Side-chain swaps in a 66-residue minibinder against a CinA-like protein

The target is a CinA-like protein from Actinomycetes.

Target sequence: MSTERIEGDAAQPEERVDSDADLEDLCAEIADLADRAGLRIATAESLTAGNIAANLGRAPSSGRWFRGGVVAYAEEVKHGLLRVPDGPVVSEASARAMAAGVADLTGANLAVAVTGEAGPDTDEDVPAGTVWFGLADHGEVTAERVVFDGDPPEVLAATIEHSLRLLRDHGRERAR

Starting binder sequence: MSRERITLEELRRLLSRFPDRVVDALEEGIGAVLFVPLDGKLVAFRRPDPDDDRFVFEIVFELDDR

Computed backbone of the complex, before any changes:
């Protein structure tokens, strides 16, 4: 660990403490956008273990717009419940299927899905920190690959934040 | 943390808005956790033991809704 990094950024502890407040602000904006644009939001999670759903559930009035979330640790859940095709589960195809699948299951018109390898070991041929994000938005399905730096807790935190930002950004477009 | 065990009949009633395959997956014990807002709470449903014919209903937290 570099001493310059520690000394050069005296805001490290406060910035990390403020990260929960930042997620609360993101979720509050998502709630407002859901009211304005009639969003019904769902999540499909693997590596994040339900933490995206928990953040959304804490938002005000979440019962009005949050349709729920599925945690799909086991491949059988991905294949059987979310209709993920055979093949690698950390992949574009899996993220697309997870997002579309959870939207279909819950009646959501906006859904985010995450599947990835937080590391340090990986079961698939992808770098540690690789996360595929799926987004189903009123029937249009997209996917995005990100390779995050850091240890597994940092990868998980970044994944949660990015998922919420995707929902916020798509909600903003729908509310225009 | 509040946890209750519920029967399959209660699970189907509480999850009636979902397709049958959601309840079937929980019944088969395939390792899914379903989080939903229900009656002013965020709740989780799962089957903790494939040899137990009951399900866990867990209140994750109370919602601040009116």
């Amino acid at each position: 660990m570099s001493t310059e990094r520690i000394e050069g950024d005296a805001a490290q502890p406060e910035e990390r403490v403020d990260s929960d407040a930042d997620l609360e602000d993101l979720c509050a904006e998502i709630a407002d956008l859901a009211d304005r644009a009639g969003l019904r939001i769902a999540t499909a999670e693997s590596l994040t273990a339900g933490n995206i759903a928990a953040n959304l559930g804490r938002a005000p009035s979440s019962g009005r717009w949050f349709r729920g979330g599925v945690v799909a640790y086991a491949e059988e859940v991905k294949h059987g419940l979310l209709r993920v095709p055979d093949g690698p589960v950390v992949s574009e195809a899996s993220a697309r299927a997870m997002a579309a699948g959870v939207a279909d299951l819950t009646g959501a018109n906006l859904a985010v899905a995450v599947t990835g390898e937080a590391g340090p070991d990986t079961d698939e041929d992808v770098p540690a920190g690789t996360v595929w994000f799926g987004l189903a938005d009123h029937g249009e399905v997209t996917a995005e690959r990100v390779v995050f730096d850091g240890d597994p807790p940092e990868v998980l935190a970044a994944t949660i934040e990015h998922s919420l930002r995707l929902l916020r950004d798509h909600g903003r477009e729908r509310a225009r | 943390m509040s946890r209750e065990r519920i029967t399959l009949e209660e699970l189907r009633r509480l999850l009636s808005r979902f397709p049958d395959r959601v309840v079937d997956a929980l019944e088969e014990g395939i390792g899914a956790v379903l989080f939903v807002p229900l009656d002013g709470k965020l709740v989780a449903f799962r089957r903790p033991d494939p040899d137990d014919d009951r399900f866990v209903f867990e209140i994750v937290f109370e919602l601040d809704d009116r």

Every statement about binding below rests on the evaluation of predicted complexes, so structures and outcomes alike are computed, not measured.

Carrying A25W and G31L, the binder forms a complex that is predicted to be less stable than that of the starting design, which serves as the first reference. The swaps put a bulky indole on the binder's second helix and a leucine in place of a flexible loop glycine. Neither design can be placed reliably on the target, so contacts cannot explain the loss or assign it to one swap. Both are discarded.

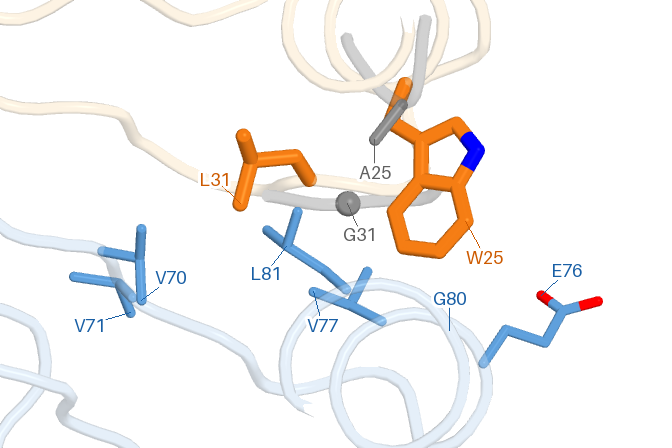
Binder swaps A25W and G31L near target V70, V71, E76, V77 and L81, with old side chains in gray, new ones in orange and target residues in blue. Each close-up shows one of several predicted models, with close polar atoms joined by dashes; the discussion ignores those that don't recur across predictions.

Given A25G, predicted binding stays about level. This swap removes a methyl group from the second helix, and the binder's placement is uncertain with or without it. The reference keeps its alanine.

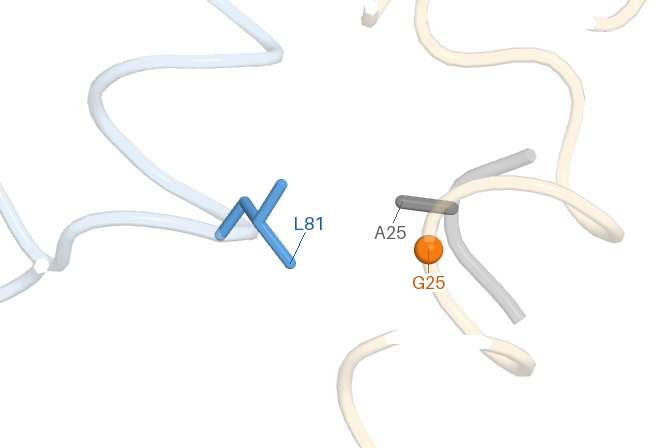
Binder swap A25G beside target L81.

For P19F, the predicted outcome is a loss of affinity. Proline restricts the backbone of the binder loop ahead of the second helix, and phenylalanine may loosen it, but there is no dependable model of either complex to check this against. P19 is retained.

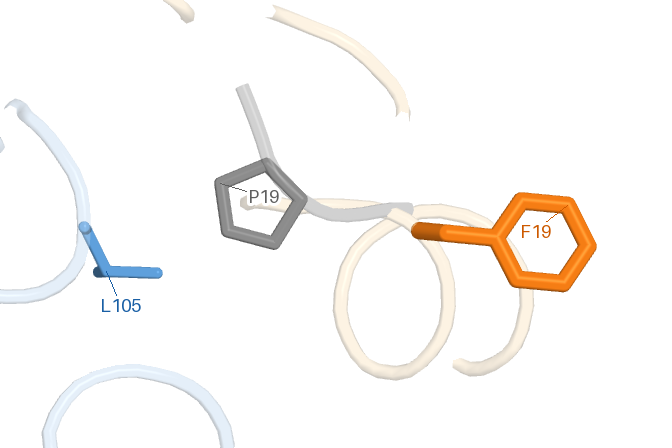
Binder swap P19F beside target L105.

With R21D in place, the binder is predicted to underperform the reference. A long, positive side chain on the second helix becomes short and negative. The binding mode is still unresolved, so no particular contact accounts for the result, and the starting design remains the reference.

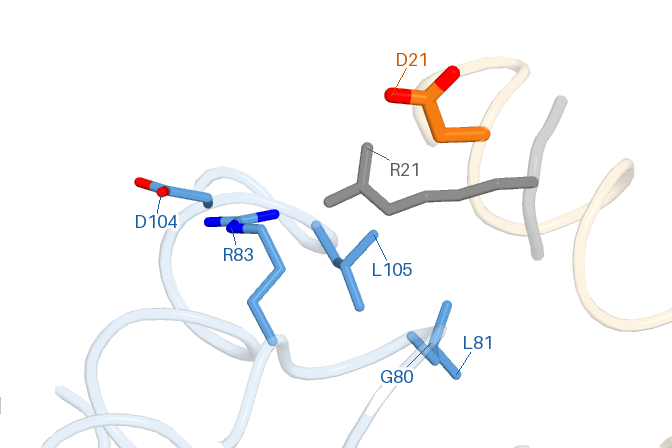
Binder swap R21D with target L81, R83, D104 and L105.

Carrying L63I in the binder's C-terminal loop, the modelled complex appears more stable than the reference. The binder now takes up a well-defined position, in which I63 only grazes target G57 and S62. So little contact hardly explains the gain, although branching closer to the backbone may favor a suitable loop shape. This variant becomes the reference.

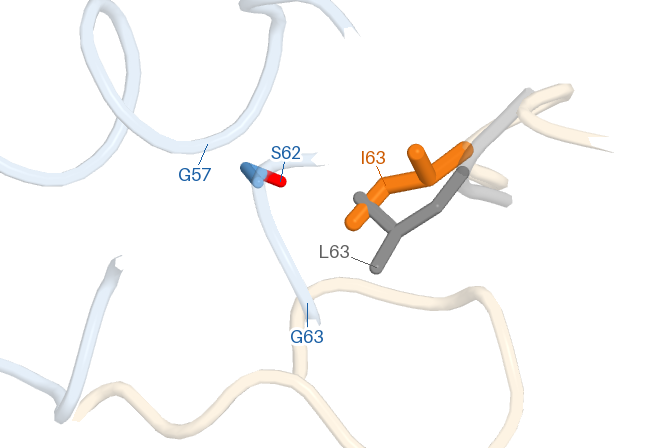
Binder swap L63I with target G57, S62 and G63.

Predicted binding rises when D64P is added. Binder D64 has no consistent partner, whereas P64 rests against target R58 and forms a main-chain hydrogen bond with target S61. The neighboring binder residue, I63, also comes to lie against that serine. Proline probably holds the loop in a conformation that presents its backbone to the target. The swap is carried forward.

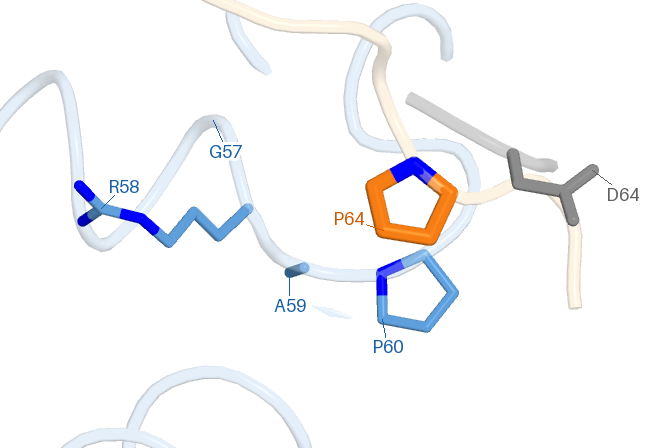
Binder swap D64P with target G57, R58, A59 and P60.

For V33I together with L34I, the prediction is a gain of affinity. Both lie in the binder's second strand, which pairs with a target strand. I33 keeps the valine's backbone hydrogen bond and side-chain contact with target V71 and also reaches target Y73. I34 settles against target V70, where leucine only brushes G69 and V70. Isoleucine suits an extended backbone and seems to fit this nonpolar surface more closely, though the two contributions cannot be separated. Both swaps enter the reference.

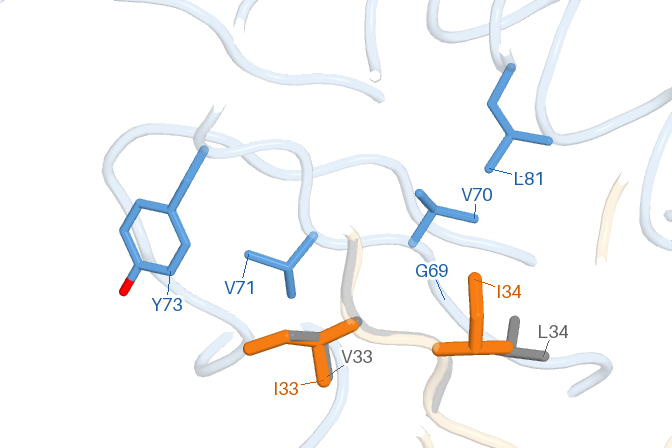
Binder swaps V33I and L34I with target G69, V70, V71, Y73 and L81.

With G29Y and D65E in place, the binder is predicted to fall far short of the reference. Binder G29 is a loop residue with no lasting target contact, while Y29 lies across target E76, V77, G80 and L81 and hydrogen-bonds to the G80 backbone. In the C-terminal loop, E65 loses the backbone hydrogen bond that D65 makes to target S61.

Other contacts shift as well. Binder F18 moves from target T106 to R67, binder P19 moves from target L105 to T106, and binder R21 trades its salt bridge with target D104 for a hydrogen bond to that residue's backbone. The new contacts may come at the cost of a better fit elsewhere, but this variant alone cannot apportion the loss. It is not kept.

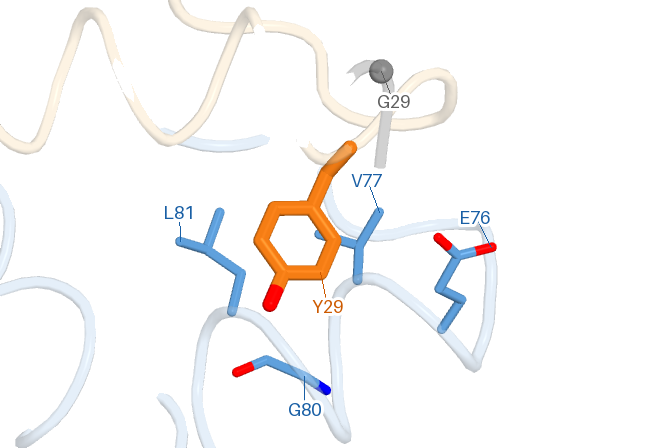
Binder swap G29Y with target E76, V77, G80 and L81, the reference binder superposed on the variant's pose.

Carrying F35K and F61D, the binder gives a complex that is computed to be far less stable than the reference. F35, on the binder's second strand, covers target G50, A53 and V71. Lysine keeps only the G50 contact and the main-chain hydrogen bond to target G69. F61, on the fourth strand, lies against target A54, G57 and R58, none of which aspartate holds on to. Binder I63 and P64 also lose their grip on target S61. Glycines and alanines offer a shallow, nonpolar surface that plausibly suits flat rings much better than charged groups. Both phenylalanines stay.

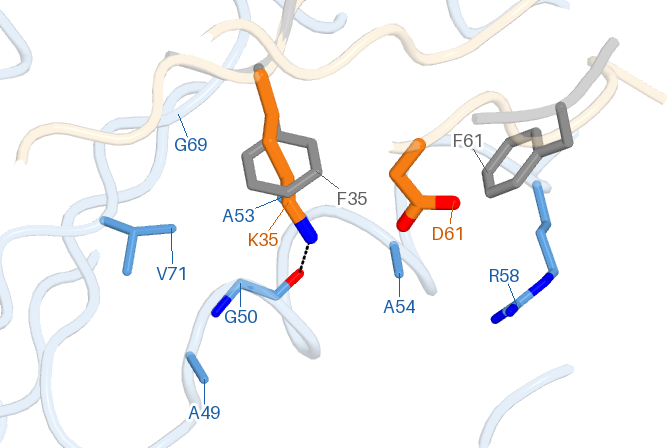
Binder swaps F35K and F61D with target G50, A53, A54, R58, G69 and V71.

Given G29Y alone, predicted binding drops sharply. Unlike glycine, the tyrosine reaches target E76, G80 and L81, and binder F18 again leaves target T106 for R67. Binder L42 gains target A54, but binder P19 and I30 lose target L105 and E76, respectively. G29Y is therefore enough to cause a large loss without D65E, perhaps because the ring displaces the binder or because the loop needs glycine's backbone freedom. The reference is unchanged.

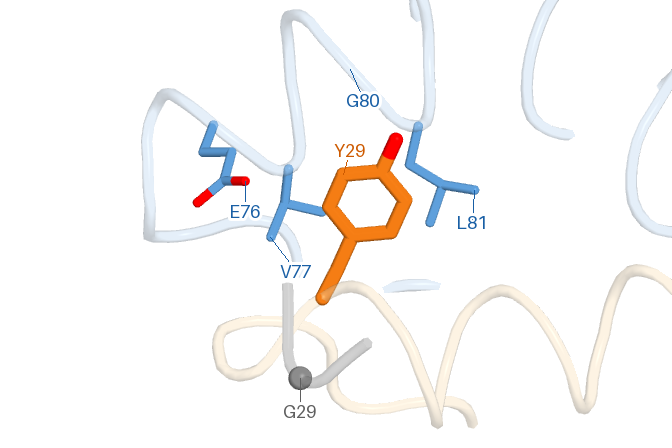
The single binder swap G29Y with target E76, V77, G80 and L81, the reference binder overlaid on the new pose.

For R21W with F35A, the predicted outcome is a large loss of affinity. In the reference, binder R21 forms a salt bridge with target D104 and leans on target L105, while binder F35 covers target G50, A53 and V71. Tryptophan cannot supply the charge, and alanine cannot fill the space of the ring. Either could matter, but the variant has no reliable placement from which to judge, and it is discarded.

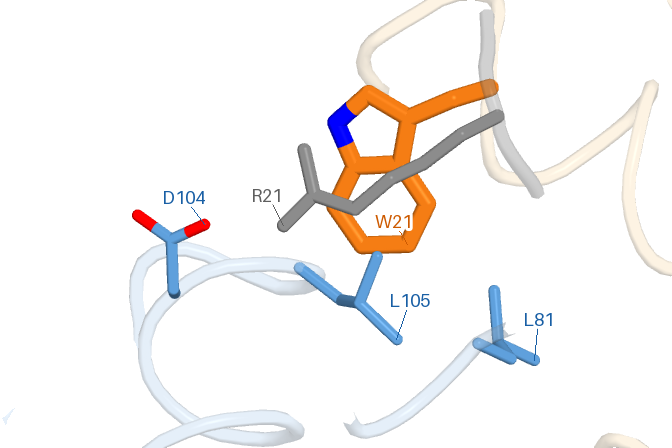
Binder swap R21W with target L81, D104 and L105, the variant superposed on the reference pose.

With A32E and F35Y in place, the binder is predicted to underperform the reference by a wide margin. Its position on the target becomes uncertain, so only the old contacts offer a clue. Binder A32 sits against target V77, a hydrophobic neighbor beside which a carboxylate would probably be costly to bury. F35Y adds a hydroxyl to the ring over target G50, A53 and V71, and its share in the loss is not isolated here. The pair is rejected.

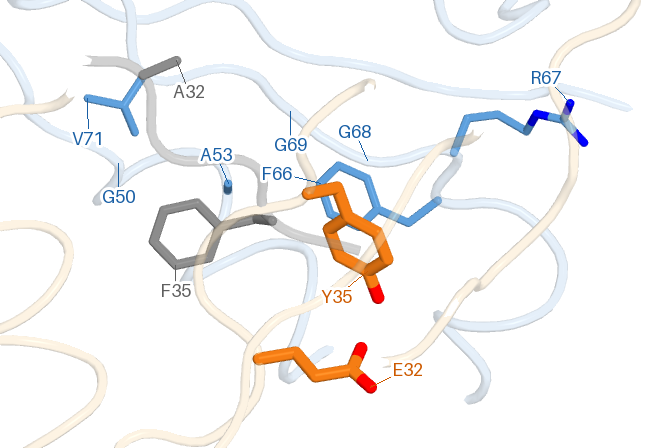
Binder swaps F35Y and A32E with target G50, A53, F66, G69 and V71.

Carrying the binder swaps I30G, A32L and F35Y, the modelled complex appears more stable than the reference. In the loop, G30 gives up the isoleucine's packing against target E76 and V77 and only skims A74 and V77, while binder G31 gains a main-chain hydrogen bond with target A74. Binder L32 keeps the contact with target V77 and extends to L81. Binder Y35 has the same partners as the phenylalanine.

No single swap can take the credit, and all three are carried forward. Because tyrosine is tolerated here, A32E is the likelier cause of the preceding loss, which fits a preference for a nonpolar side chain at binder position 32.

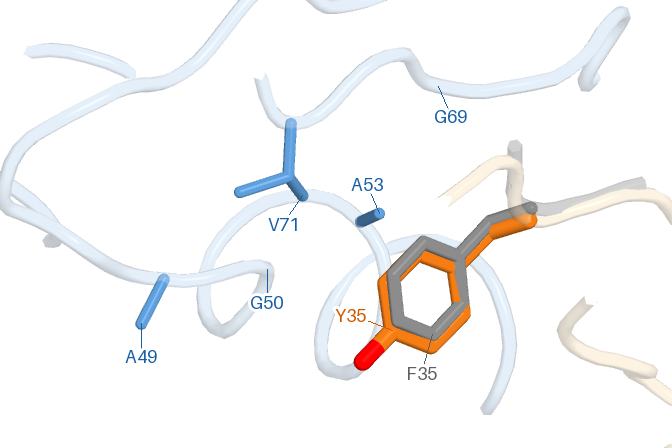
Binder swap F35Y with target A49, G50, A53, G69 and V71.

Given R21I, G31A and L42Y, predicted binding drops steeply, and no clear binding mode remains. Each swap alters a contact residue. R21I removes the charge that pairs with target D104, although it also ends a close approach to the like-charged target R83. G31A adds a methyl group where the binder's backbone hydrogen-bonds to target Y73 and A74. L42Y enlarges a third-strand side chain that rests on target F66. Any of these might be responsible, and none is kept.

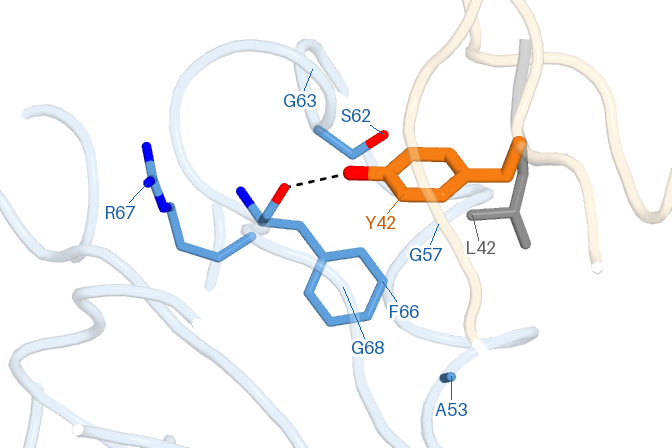
Binder swap L42Y with target A53, G57, S62, G63 and F66.

For L32F with Y35W, a loss of affinity is predicted. Both larger side chains keep their old partners and add one, target V70 for binder F32 and target A54 for binder W35. However, binder A25 parts from target L81, and binder I33 no longer packs against target V71. The extra bulk may prop neighboring residues away from the surface. The reference retains L32 and Y35.

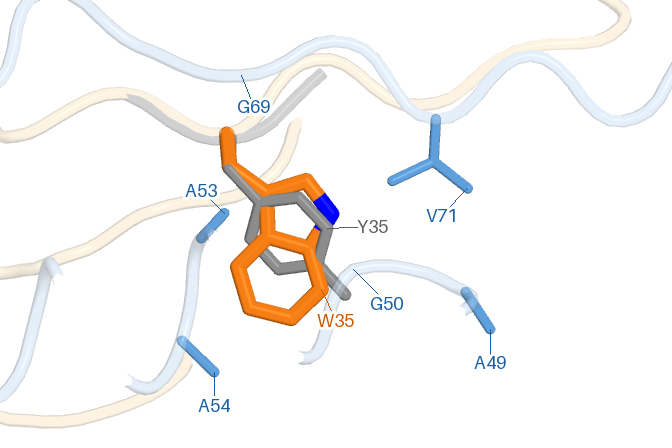
Binder swap Y35W with target G50, A53, A54, G69 and V71.

With G29Y placed in the current reference, where position 30 is now glycine, the binder is predicted to underperform. Y29 again makes contacts that glycine lacks, with target E76, V77, G80 and L81. Binder F18 shifts from target T106 to R67, binder P19 shifts from target L105 to T106, and binder R21 gains a hydrogen bond to the backbone of target D104. Binder R17 is no longer close to the like-charged target R67. The loss is less severe than before, but the recurring rearrangement suggests that tyrosine disturbs how the binder sits. G29 stays.

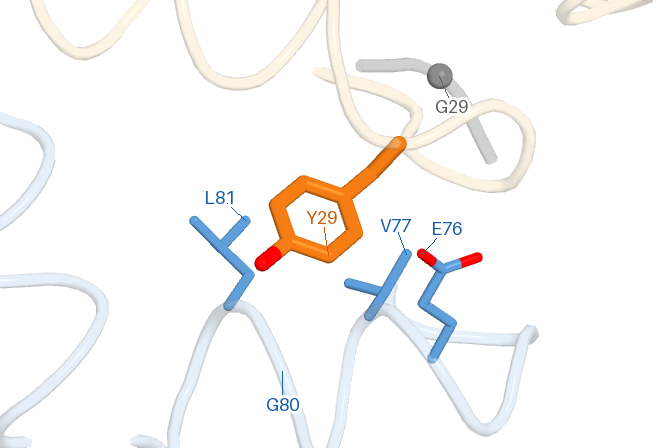
Binder swap G29Y with target E76, V77, G80 and L81, the reference binder aligned to the variant's pose.

Carrying V22I and D65E, the binder forms a complex that is predicted to be more stable than the reference. On the second helix, I22 meets target L105 as valine does, and its extra carbon may improve the hydrophobic fit. Binder E65 gives up the backbone hydrogen bond to target S61 and makes only glancing contact with target P60 and S61. These contacts do not clearly explain the gain, and neither swap is tested alone. Both are kept.

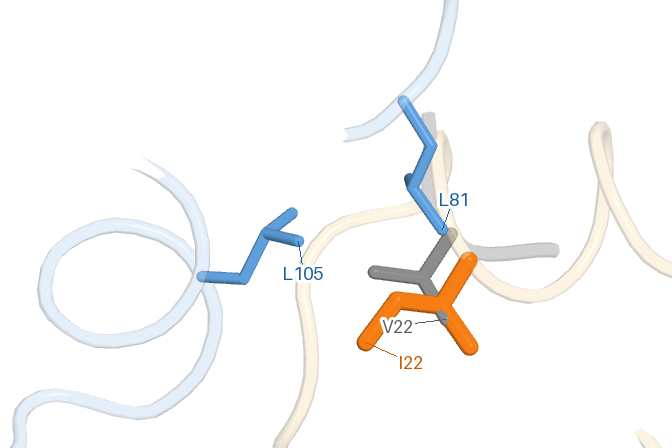
Binder swap V22I with target L81 and L105.

This last variant is the best overall. It combines V22I, I30G, A32L, V33I, L34I, F35Y, L63I, D64P and D65E, has a confidently modelled interface, and is predicted to bind far better than the starting design.

Final binder sequence: MSRERITLEELRRLLSRFPDRIVDALEEGGGLIIYVPLDGKLVAFRRPDPDDDRFVFEIVFEIPER

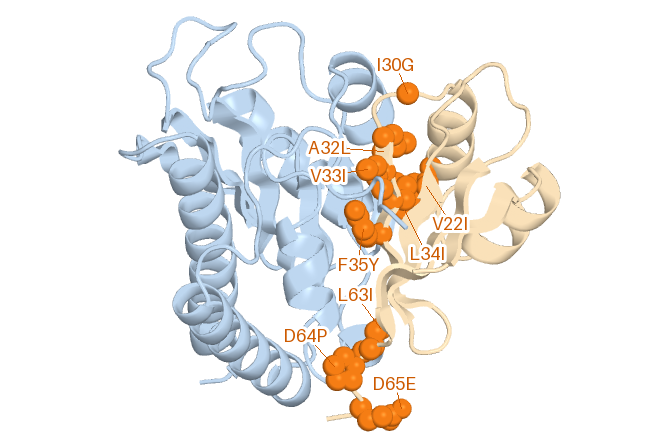
The whole final complex, with the target in pale blue, the binder in pale orange and side chains that differ from the start as orange spheres.

Against this target, the predictions favor a binder that pairs its backbone with target G69, V71, Y73 and A74, here through G31, I33 and Y35. Along that stretch they favor medium-sized aliphatic side chains at binder positions 32 to 34, facing target V70, V71, Y73, V77 and L81. Single aromatic rings suit the shallow helical surface, with phenylalanine or tyrosine at binder position 35 over target G50 and A53, and binder F61 over target A54, G57 and R58. On one flank, binder I63 and P64 engage target R58, S61 and S62 and are each supported by a single swap, while binder P37 and L42 cover target F66. On the other, binder R21 pairs with target D104, and the nonpolar binder residues F18, P19, I22 and A25 meet the patch formed by target L81, L105 and T106.

The predictions disfavor tyrosine at binder position 29 in every setting tried, despite the contacts it adds. On the less direct evidence of combined swaps, they also argue against charges at binder positions 32, 35 and 61, removing the ring at 35 or the arginine at 21, and added bulk beyond G31, L32, Y35 and L42.